# A nanobody against a Fusarium oxysporum ketoreductase domain protein

A lysine projects from a helix in the middle of this site, and in the starting complex the nanobody surrounds it with leucines, a tyrosine, an asparagine and an aspartate. The target is a ketoreductase (KR) domain-containing protein from Fusarium oxysporum, and the binder is a 122-residue VHH. All structures and outcomes described here are computed predictions, not experimental measurements.

Target sequence: MSSYVISGVSRGIGFELLRQLSENPANSVFGLVRNKAAVETKVAAEIGRSNIYIIQADTTDPDALKKAAQVVSEKTNGTLDYIIA

Starting nanobody: QVQLQESGGGLVQPGGSLRLSCSASGSGISIELMGWYRQALGKQRELVANITSGGRTSYIDSVKGRFTISRDNAKNMVYLQMNSLKPEDTAVYFCNALIRTAARRYGIDDYWGQGTQVTVSS

Backbone model:
């Protein structure tokens, strides 16, 4: 099992990483977005996999990143394998 | 609609204790992270403590050994037991939570309460 955190998943490259990495159901793929409504809709329509999590976070805010990391750590039993900016 | 409601603030002498409570209301919610921030007059809001759904805690150094965070998952409650209070702990304390709702398949959202005043003064 591998865990991935991707910032900027509403952009083309970030969204494509979300799609490709989630193809393996053993992966847990976390997307960080400031405004998540459009991304959630797009993920549901275009990917639809259950191993994707979208966390509302302003990635310029260190506190928001720390909270996201705590959620990721809890869901992955304390492991985070990859961070993609 | 998800709402966070704080209670338990007040005036206390140095060395005293207070217990803050925060309830999260809403149907079909899963609370991923809950915690407390504080903001003293003229200062930036800062984390005090938080706790994950699995019970893992984090504290800032200045409160370690004096404050204890706990949660009741069945009641969607978080508590902050504050002992050995100091004038420096005077602030508005805000409840904060990262919450997934049943209506949102993928999203984990950030929520804040309105705050409760804690004043430590002789």
């Amino acid at each position: 099992m591998s865990s991935y955190v991707i910032s900027g998943v509403s952009r083309g490259i970030g969204f494509e990483l979300l799609r490709q990495l989630s193809e393996n159901p053993a992966n847990s793929v976390f997307g960080l977005v400031r405004n998540k409504a459009a991304v959630e809709t797009k993920v549901a329509a275009e990917i639809g996999r259950s191993n994707i999590y979208i966390i509302q976070a302003d990635t310029t805010d260190p506190d928001a990143l720390k909270k996201a990391a705590q959620v990721v750590s809890e869901k992955t039993n304390g492991t985070l394998d990859y961070i993609i900016a | 609609q998800v709402q966070l409601q704080e209670s338990g603030g007040g005036l206390v002498q140095p060395g005293g204790s207070l217990r803050l409570s925060c309830s999260a209301s809403g149907s079909g919610i899963s609370i991923e992270l809950m915690g407390w921030y504080r903001q003293a007059l003229g200062k930036q809001r800062e984390l005090v403590a938080n706790i994950t759904s699995g019970g893992r805690t984090s504290y800032i150094d200045s409160v370690k050994g004096r404050f204890t965070i706990s949660r009741d998952n069945a009641k969607n409650m978080v508590y902050l037991q504050m002992n050995s209070l100091k004038p420096e702990d005077t602030a508005v304390y805000f409840c904060n939570a990262l919450i997934r709702t049943a209506a949102r398949r993928y999203g984990i959202d950030d929520y804040w309460g309105q705050g409760t005043q804690v004043t430590v003064s002789s």

Numbering runs sequentially along each chain and follows no antibody scheme. The central lysine is target K67, on a helical face that also presents D63, Q70, V71, E74 and K75. Beside it, the binder's CDR3 pairs with the target strand at I54 and Q56 and reaches toward target K36 and E40.

## 1. L33I

Binder L33, in CDR1, rests against target K67 and Q70. Applied to the starting design, L33I is predicted to be strongly detrimental to binding. No reliable pose emerges, so the new contacts are unknown. Isoleucine is the same size as leucine but branches nearer the backbone, which may fit poorly against the helix.

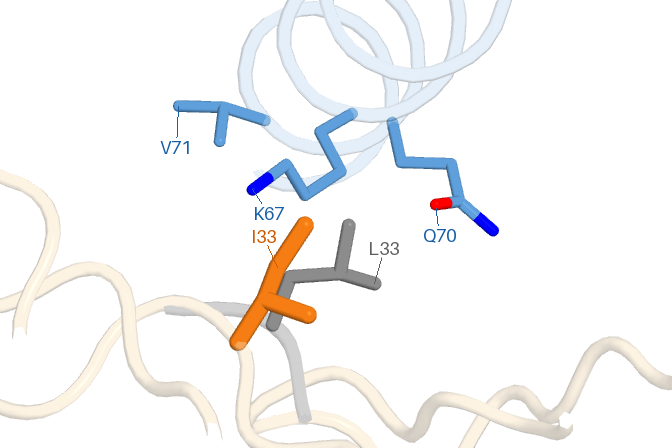
L33I with target K67, Q70 and V71, showing the old side chain in gray, the new one in orange and target residues in blue. Only one of the repeated predictions is pictured each time, with dashes for its possible hydrogen bonds; only those that persist from model to model count as bonds in the text.

## 2. L98F + D109N

Both mutations lie in the binder's CDR3. L98 lies against target K67, while D109 forms a salt bridge with target K36 and sits near the like-charged E40. Predicted binding strength for this candidate is lower than for the starting design, and its placement is uncertain. The larger ring may crowd K67, or the neutral amide may hold K36 less well; the pair cannot separate these effects.

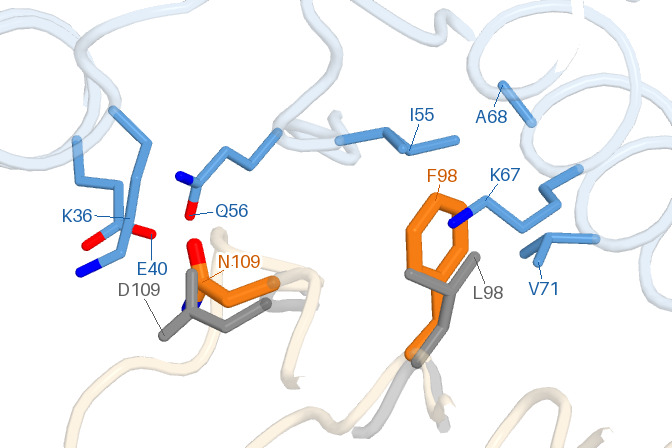
L98F + D109N among target K36, E40, I55, Q56, K67, A68 and V71.

## 3. G107I

Binder G107, in CDR3, offers only a backbone hydrogen bond to target E40. Introduced into the starting design, G107I produces a large predicted gain in binding.

The isoleucine packs against target K36, V39, E40 and I54, probably filling a space that glycine leaves empty. The loop also adjusts: the backbones of binder R105 and Y106 now bond to E40, and binder D109 is no longer close to that acid, though contacts with target Y53 and G48 are lost. This candidate becomes the best design so far.

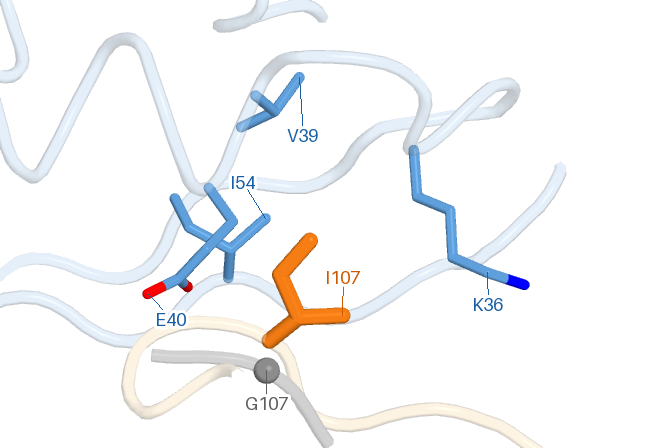
G107I beside target K36, V39, E40 and I54.

## 4. L33G + S58D

Binder L33 covers target K67 and Q70, and S58, in CDR2, only grazes Q70. Following L33G + S58D, modelled binding falls far below that of the best design so far, with no dependable pose. Glycine removes a packing surface and aspartate adds charge at the rim, and either could be responsible.

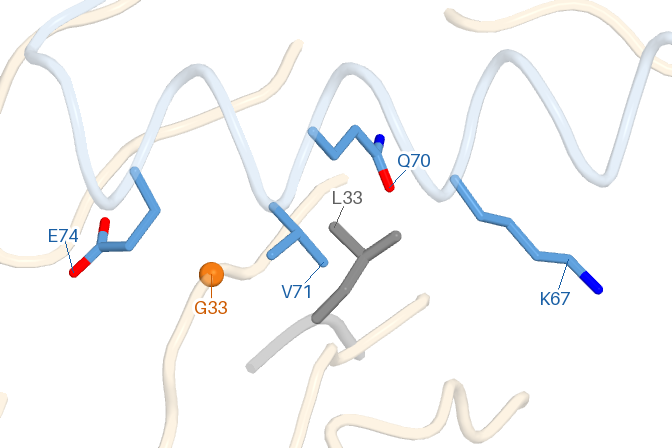
L33G near target K67, Q70, V71 and E74.

## 5. D110S

Binder D110, in CDR3, forms a salt bridge with target K67. Applied to the best design so far, D110S is predicted to be highly detrimental. The complex can no longer be modelled with confidence. Serine is short and neutral, which suggests that the enclosed lysine needs an opposite charge within reach.

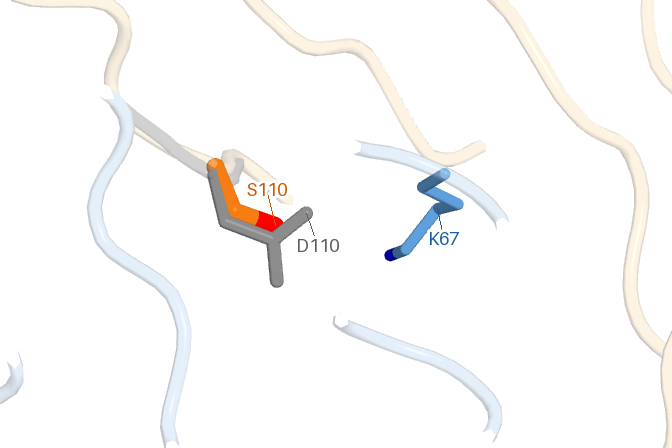
D110S near target K67, with the variant laid onto the earlier design's pose.

## 6. E32Q + L33Y

In the binder's CDR1, E32 touches target V71 and pairs with the charge of K75, while L33 lies on K67 and Q70. Predicted binding for E32Q + L33Y is weaker than for the best design so far.

Both new side chains keep their partners, but the salt bridge to K75 becomes a hydrogen bond. Binder Y37 loses target K67 and binder N50 loses Q70, although binder R104 gains a salt bridge to E40. The lost charge, the added bulk or both may account for the decline.

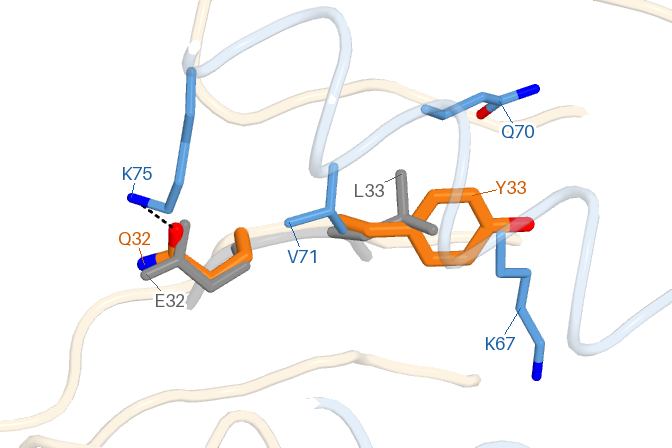
E32Q + L33Y against target K67, Q70, V71 and K75.

## 7. E32W

This mutation changes binder E32 alone, the partner of target V71 and K75. Introduced into the best design so far, E32W produces a predicted loss in binding. Tryptophan packs against target Y53 and V71, and binder R100 is no longer near the like-charged K75, but the salt bridge is gone. As with glutamine, keeping the V71 contact seems insufficient without the negative charge.

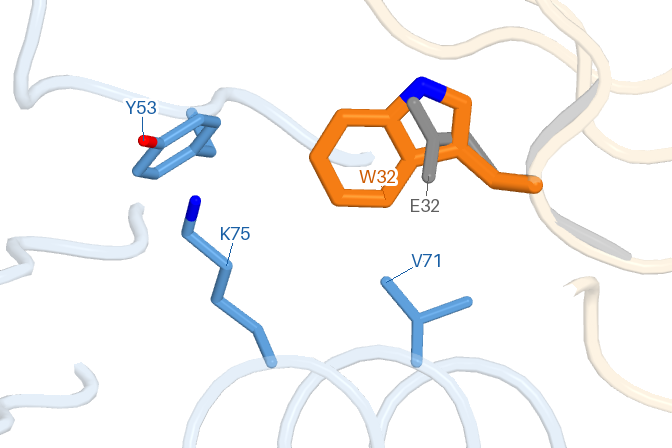
E32W beside target Y53, V71 and K75.

## 8. I107L + I108T

Binder I107 sits among target K36, V39, E40 and I54. Its neighbour I108 makes backbone hydrogen bonds with target I54 and Q56 and rests on I55. Following I107L + I108T, computed binding is enhanced.

Leucine keeps K36 and I54, gives up packing on V39 and E40, and bonds to E40 through its backbone. Threonine preserves the contacts of I108; like isoleucine, it is β-branched and suits an extended strand. The contacts do not clearly explain the gain, and neither mutation can be credited alone. Both are carried forward in the new best design so far.

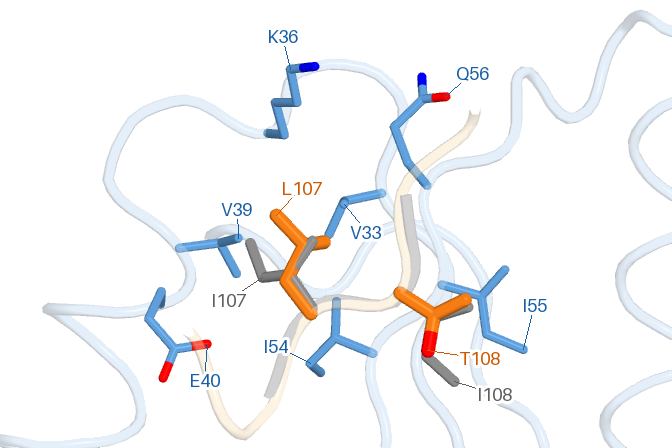
I107L + I108T along target V33, K36, V39, E40, I54, I55 and Q56.

## 9. L107D

Binder L107 now packs against target K36 and I54, with its backbone bonded to E40. L107D is predicted to be severely detrimental to binding, and it yields no trustworthy pose. Although a lysine is nearby, a carboxylate here would probably be partly buried against I54 and repelled by E40.

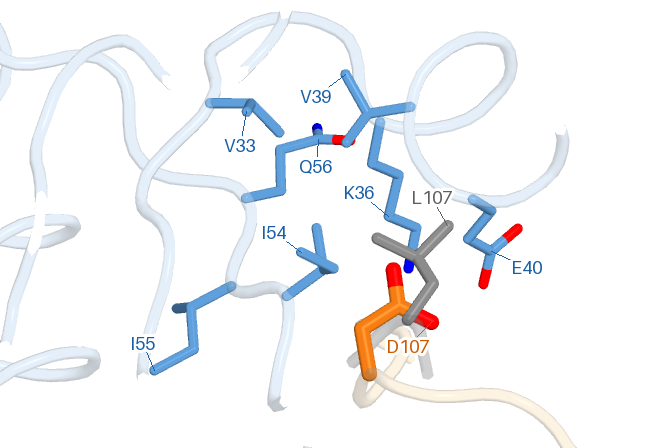
L107D among target V33, K36, V39, E40, I54, I55 and Q56.

## 10. Y106R + L107V

Binder Y106 nestles among target E40, V43, A44, G48, R49 and I52 and pairs its backbone with I54, while L107 covers K36 and I54. Predicted binding strength for Y106R + L107V is far lower than for the best design so far.

Arginine keeps the backbone pairing but turns toward target S50 and Y53, and valine touches K36 and E40 without reaching I54. Farther away, binder Y37 trades target D63 for D61. Vacating the tyrosine's pocket is a plausible cause, though the shorter valine may contribute.

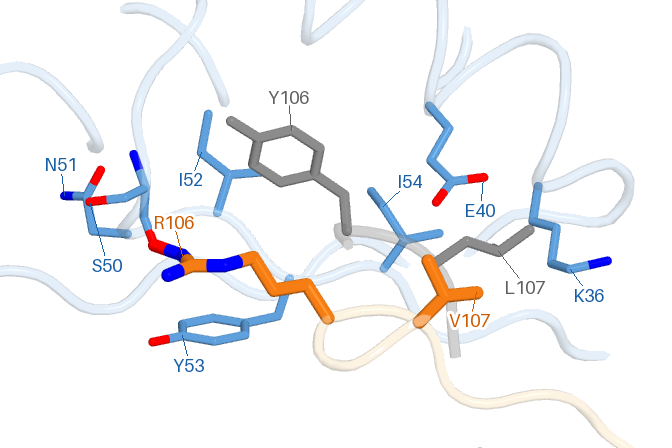
Y106R + L107V with target K36, E40, S50, N51, I52, Y53 and I54.

## 11. S58T + L107I

Binder S58 lightly brushes target K66 and Q70, and L107 lies on K36 and I54. Introduced together, S58T + L107I produce a large predicted loss in binding.

Threonine gains a hydrogen bond to Q70, and isoleucine packs on K36, E40 and I54. Binder R104 gains a salt bridge to target E40, but the R105 and Y106 backbones release that residue, and binder Y37 loses K67. Isoleucine served well at 107 in candidate 3, so the cause may be T58 or the altered context beside T108. The contacts do not settle which.

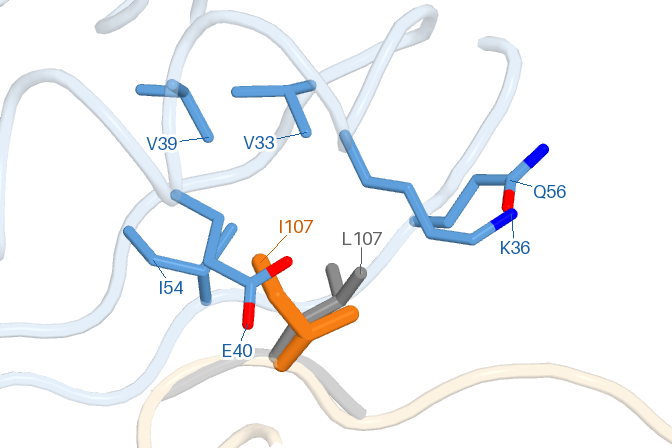
L107I beside target V33, K36, V39, E40, I54 and Q56.

## 12. T108W

Binder T108 pairs its backbone with target I54 and Q56 and leans on I55. Following T108W, modelled binding is sharply reduced and no credible pose remains. Isoleucine and threonine both fit here, so the bulky indole may keep the strands from approaching closely enough to pair.

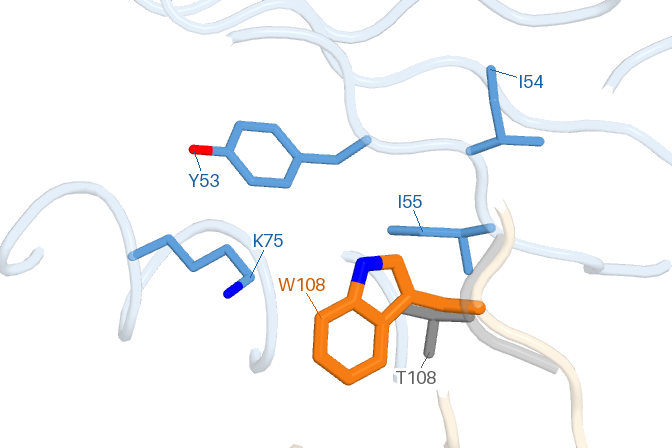
T108W near target Y53, I54, I55 and K75.

## 13. S58L

Binder S58 makes only glancing contact with target K66 and Q70. Applied alone, S58L is predicted to be very detrimental to binding. Leucine scarcely meets Q70, and binder Y37 loses its packing on K67. These small changes do not explain so large a drop, but every candidate that replaces this serine fares poorly, hinting at a preference for a small neutral residue.

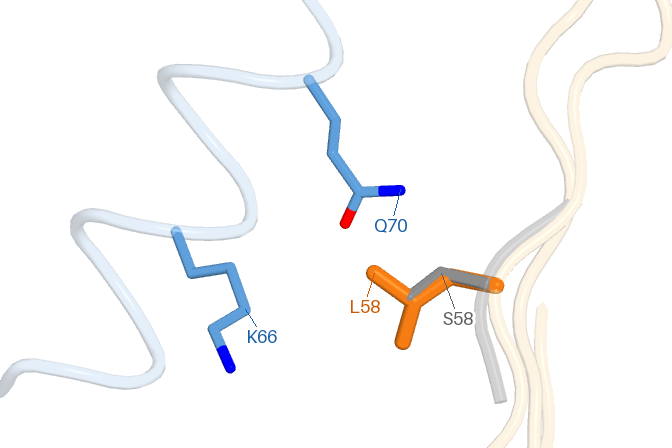
S58L beside target K66 and Q70.

## 14. R56L

Binder R56, in CDR2, forms a salt bridge with target E74. Predicted binding for R56L is much weaker than for the best design so far. Position 56 now makes a backbone hydrogen bond to target Q70, which binder T52 also touches, while binder Y37 loses its hydrogen bond to D63. The new contacts apparently cannot replace the charge pair at this end of the helix.

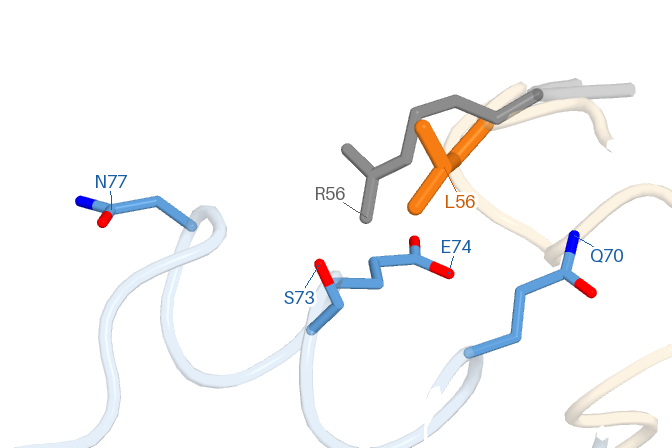
R56L near target Q70, S73, E74 and N77.

## 15. D109Y

Binder D109 lies against target K36 and forms a salt bridge with it. Introduced into the best design so far, D109Y produces a large predicted loss in binding. Tyrosine packs on K36 and Q56 without the charge pairing, and binder Y37 loses contact with target D63. Together with the candidate carrying D109N, this suggests that K36 is best met by an acid.

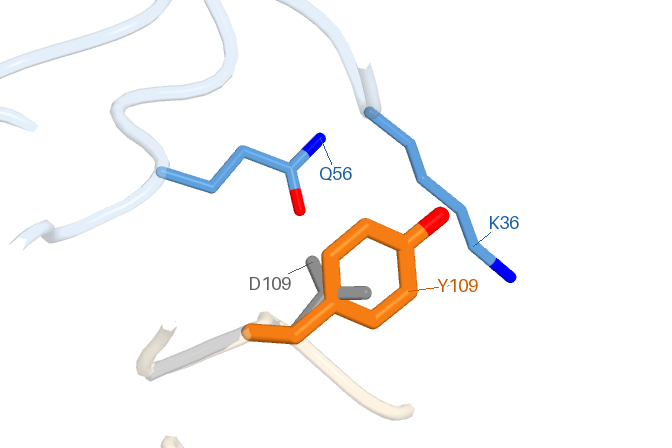
D109Y against target K36 and Q56.

## 16. N50R

Binder N50, in CDR2, makes a hydrogen bond to target Q70. Following N50R, computed binding is essentially unaltered. Arginine keeps that bond, adds a salt bridge to target D63 and packs on K67, while binder Y37 loses K67. The new charge pair may be offset by that loss and by placing a cation beside a lysine. The mutation is not carried forward.

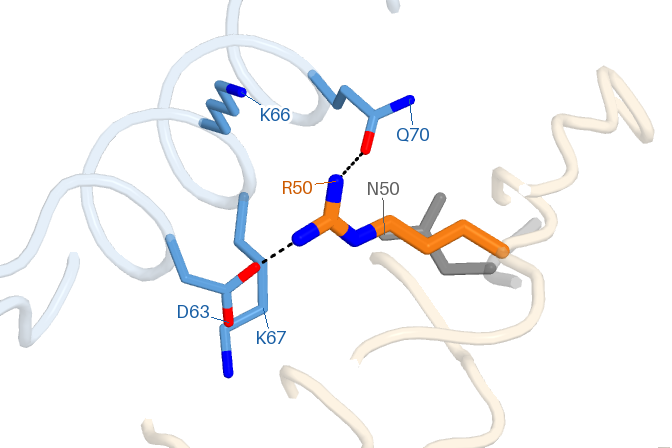
N50R among target D63, K66, K67 and Q70.

## The resulting design

The best design overall is candidate 8, which differs from the start by G107L + I108T. It is predicted to bind far better than the starting nanobody, with a confidently modelled interface.

Final nanobody: QVQLQESGGGLVQPGGSLRLSCSASGSGISIELMGWYRQALGKQRELVANITSGGRTSYIDSVKGRFTISRDNAKNMVYLQMNSLKPEDTAVYFCNALIRTAARRYLTDDYWGQGTQVTVSS

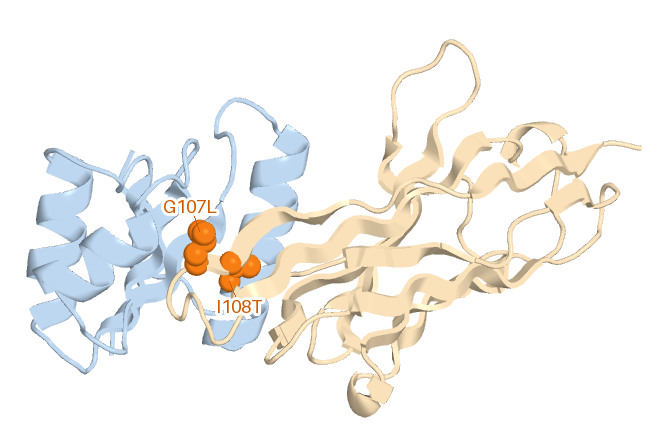
The whole final complex, with the target in pale blue, the binder in pale orange and the side chains that differ from the start as orange spheres.

## What this target asks of a binder

Along the target strand, the predictions favor a CDR3 that pairs its backbone with I54 and Q56. Binder position 107 does best with a sizeable aliphatic side chain against target K36 and I54, and leucine accompanied by threonine at 108 is the best combination tried. Tyrosine at 106 fills the neighbouring pocket and appears worth keeping. An acid at 107 and a bulky ring at 108 are both disfavored.

Around this core, the predictions favor complementary charges: binder D110 for target K67, D109 for K36, E32 for K75 and R56 for E74. Every candidate that removes one of these pairs is predicted to bind less well, even when it adds packing.

On the helical face, the models favor keeping leucine at binder 33 and serine at 58, and more tentatively leucine at 98. Position 50 accepts asparagine or arginine. Framework Y37 loses contact with target D63 or K67 in several weaker candidates, but also in the neutral one, so such a loss is a warning sign and not a demonstrated cause.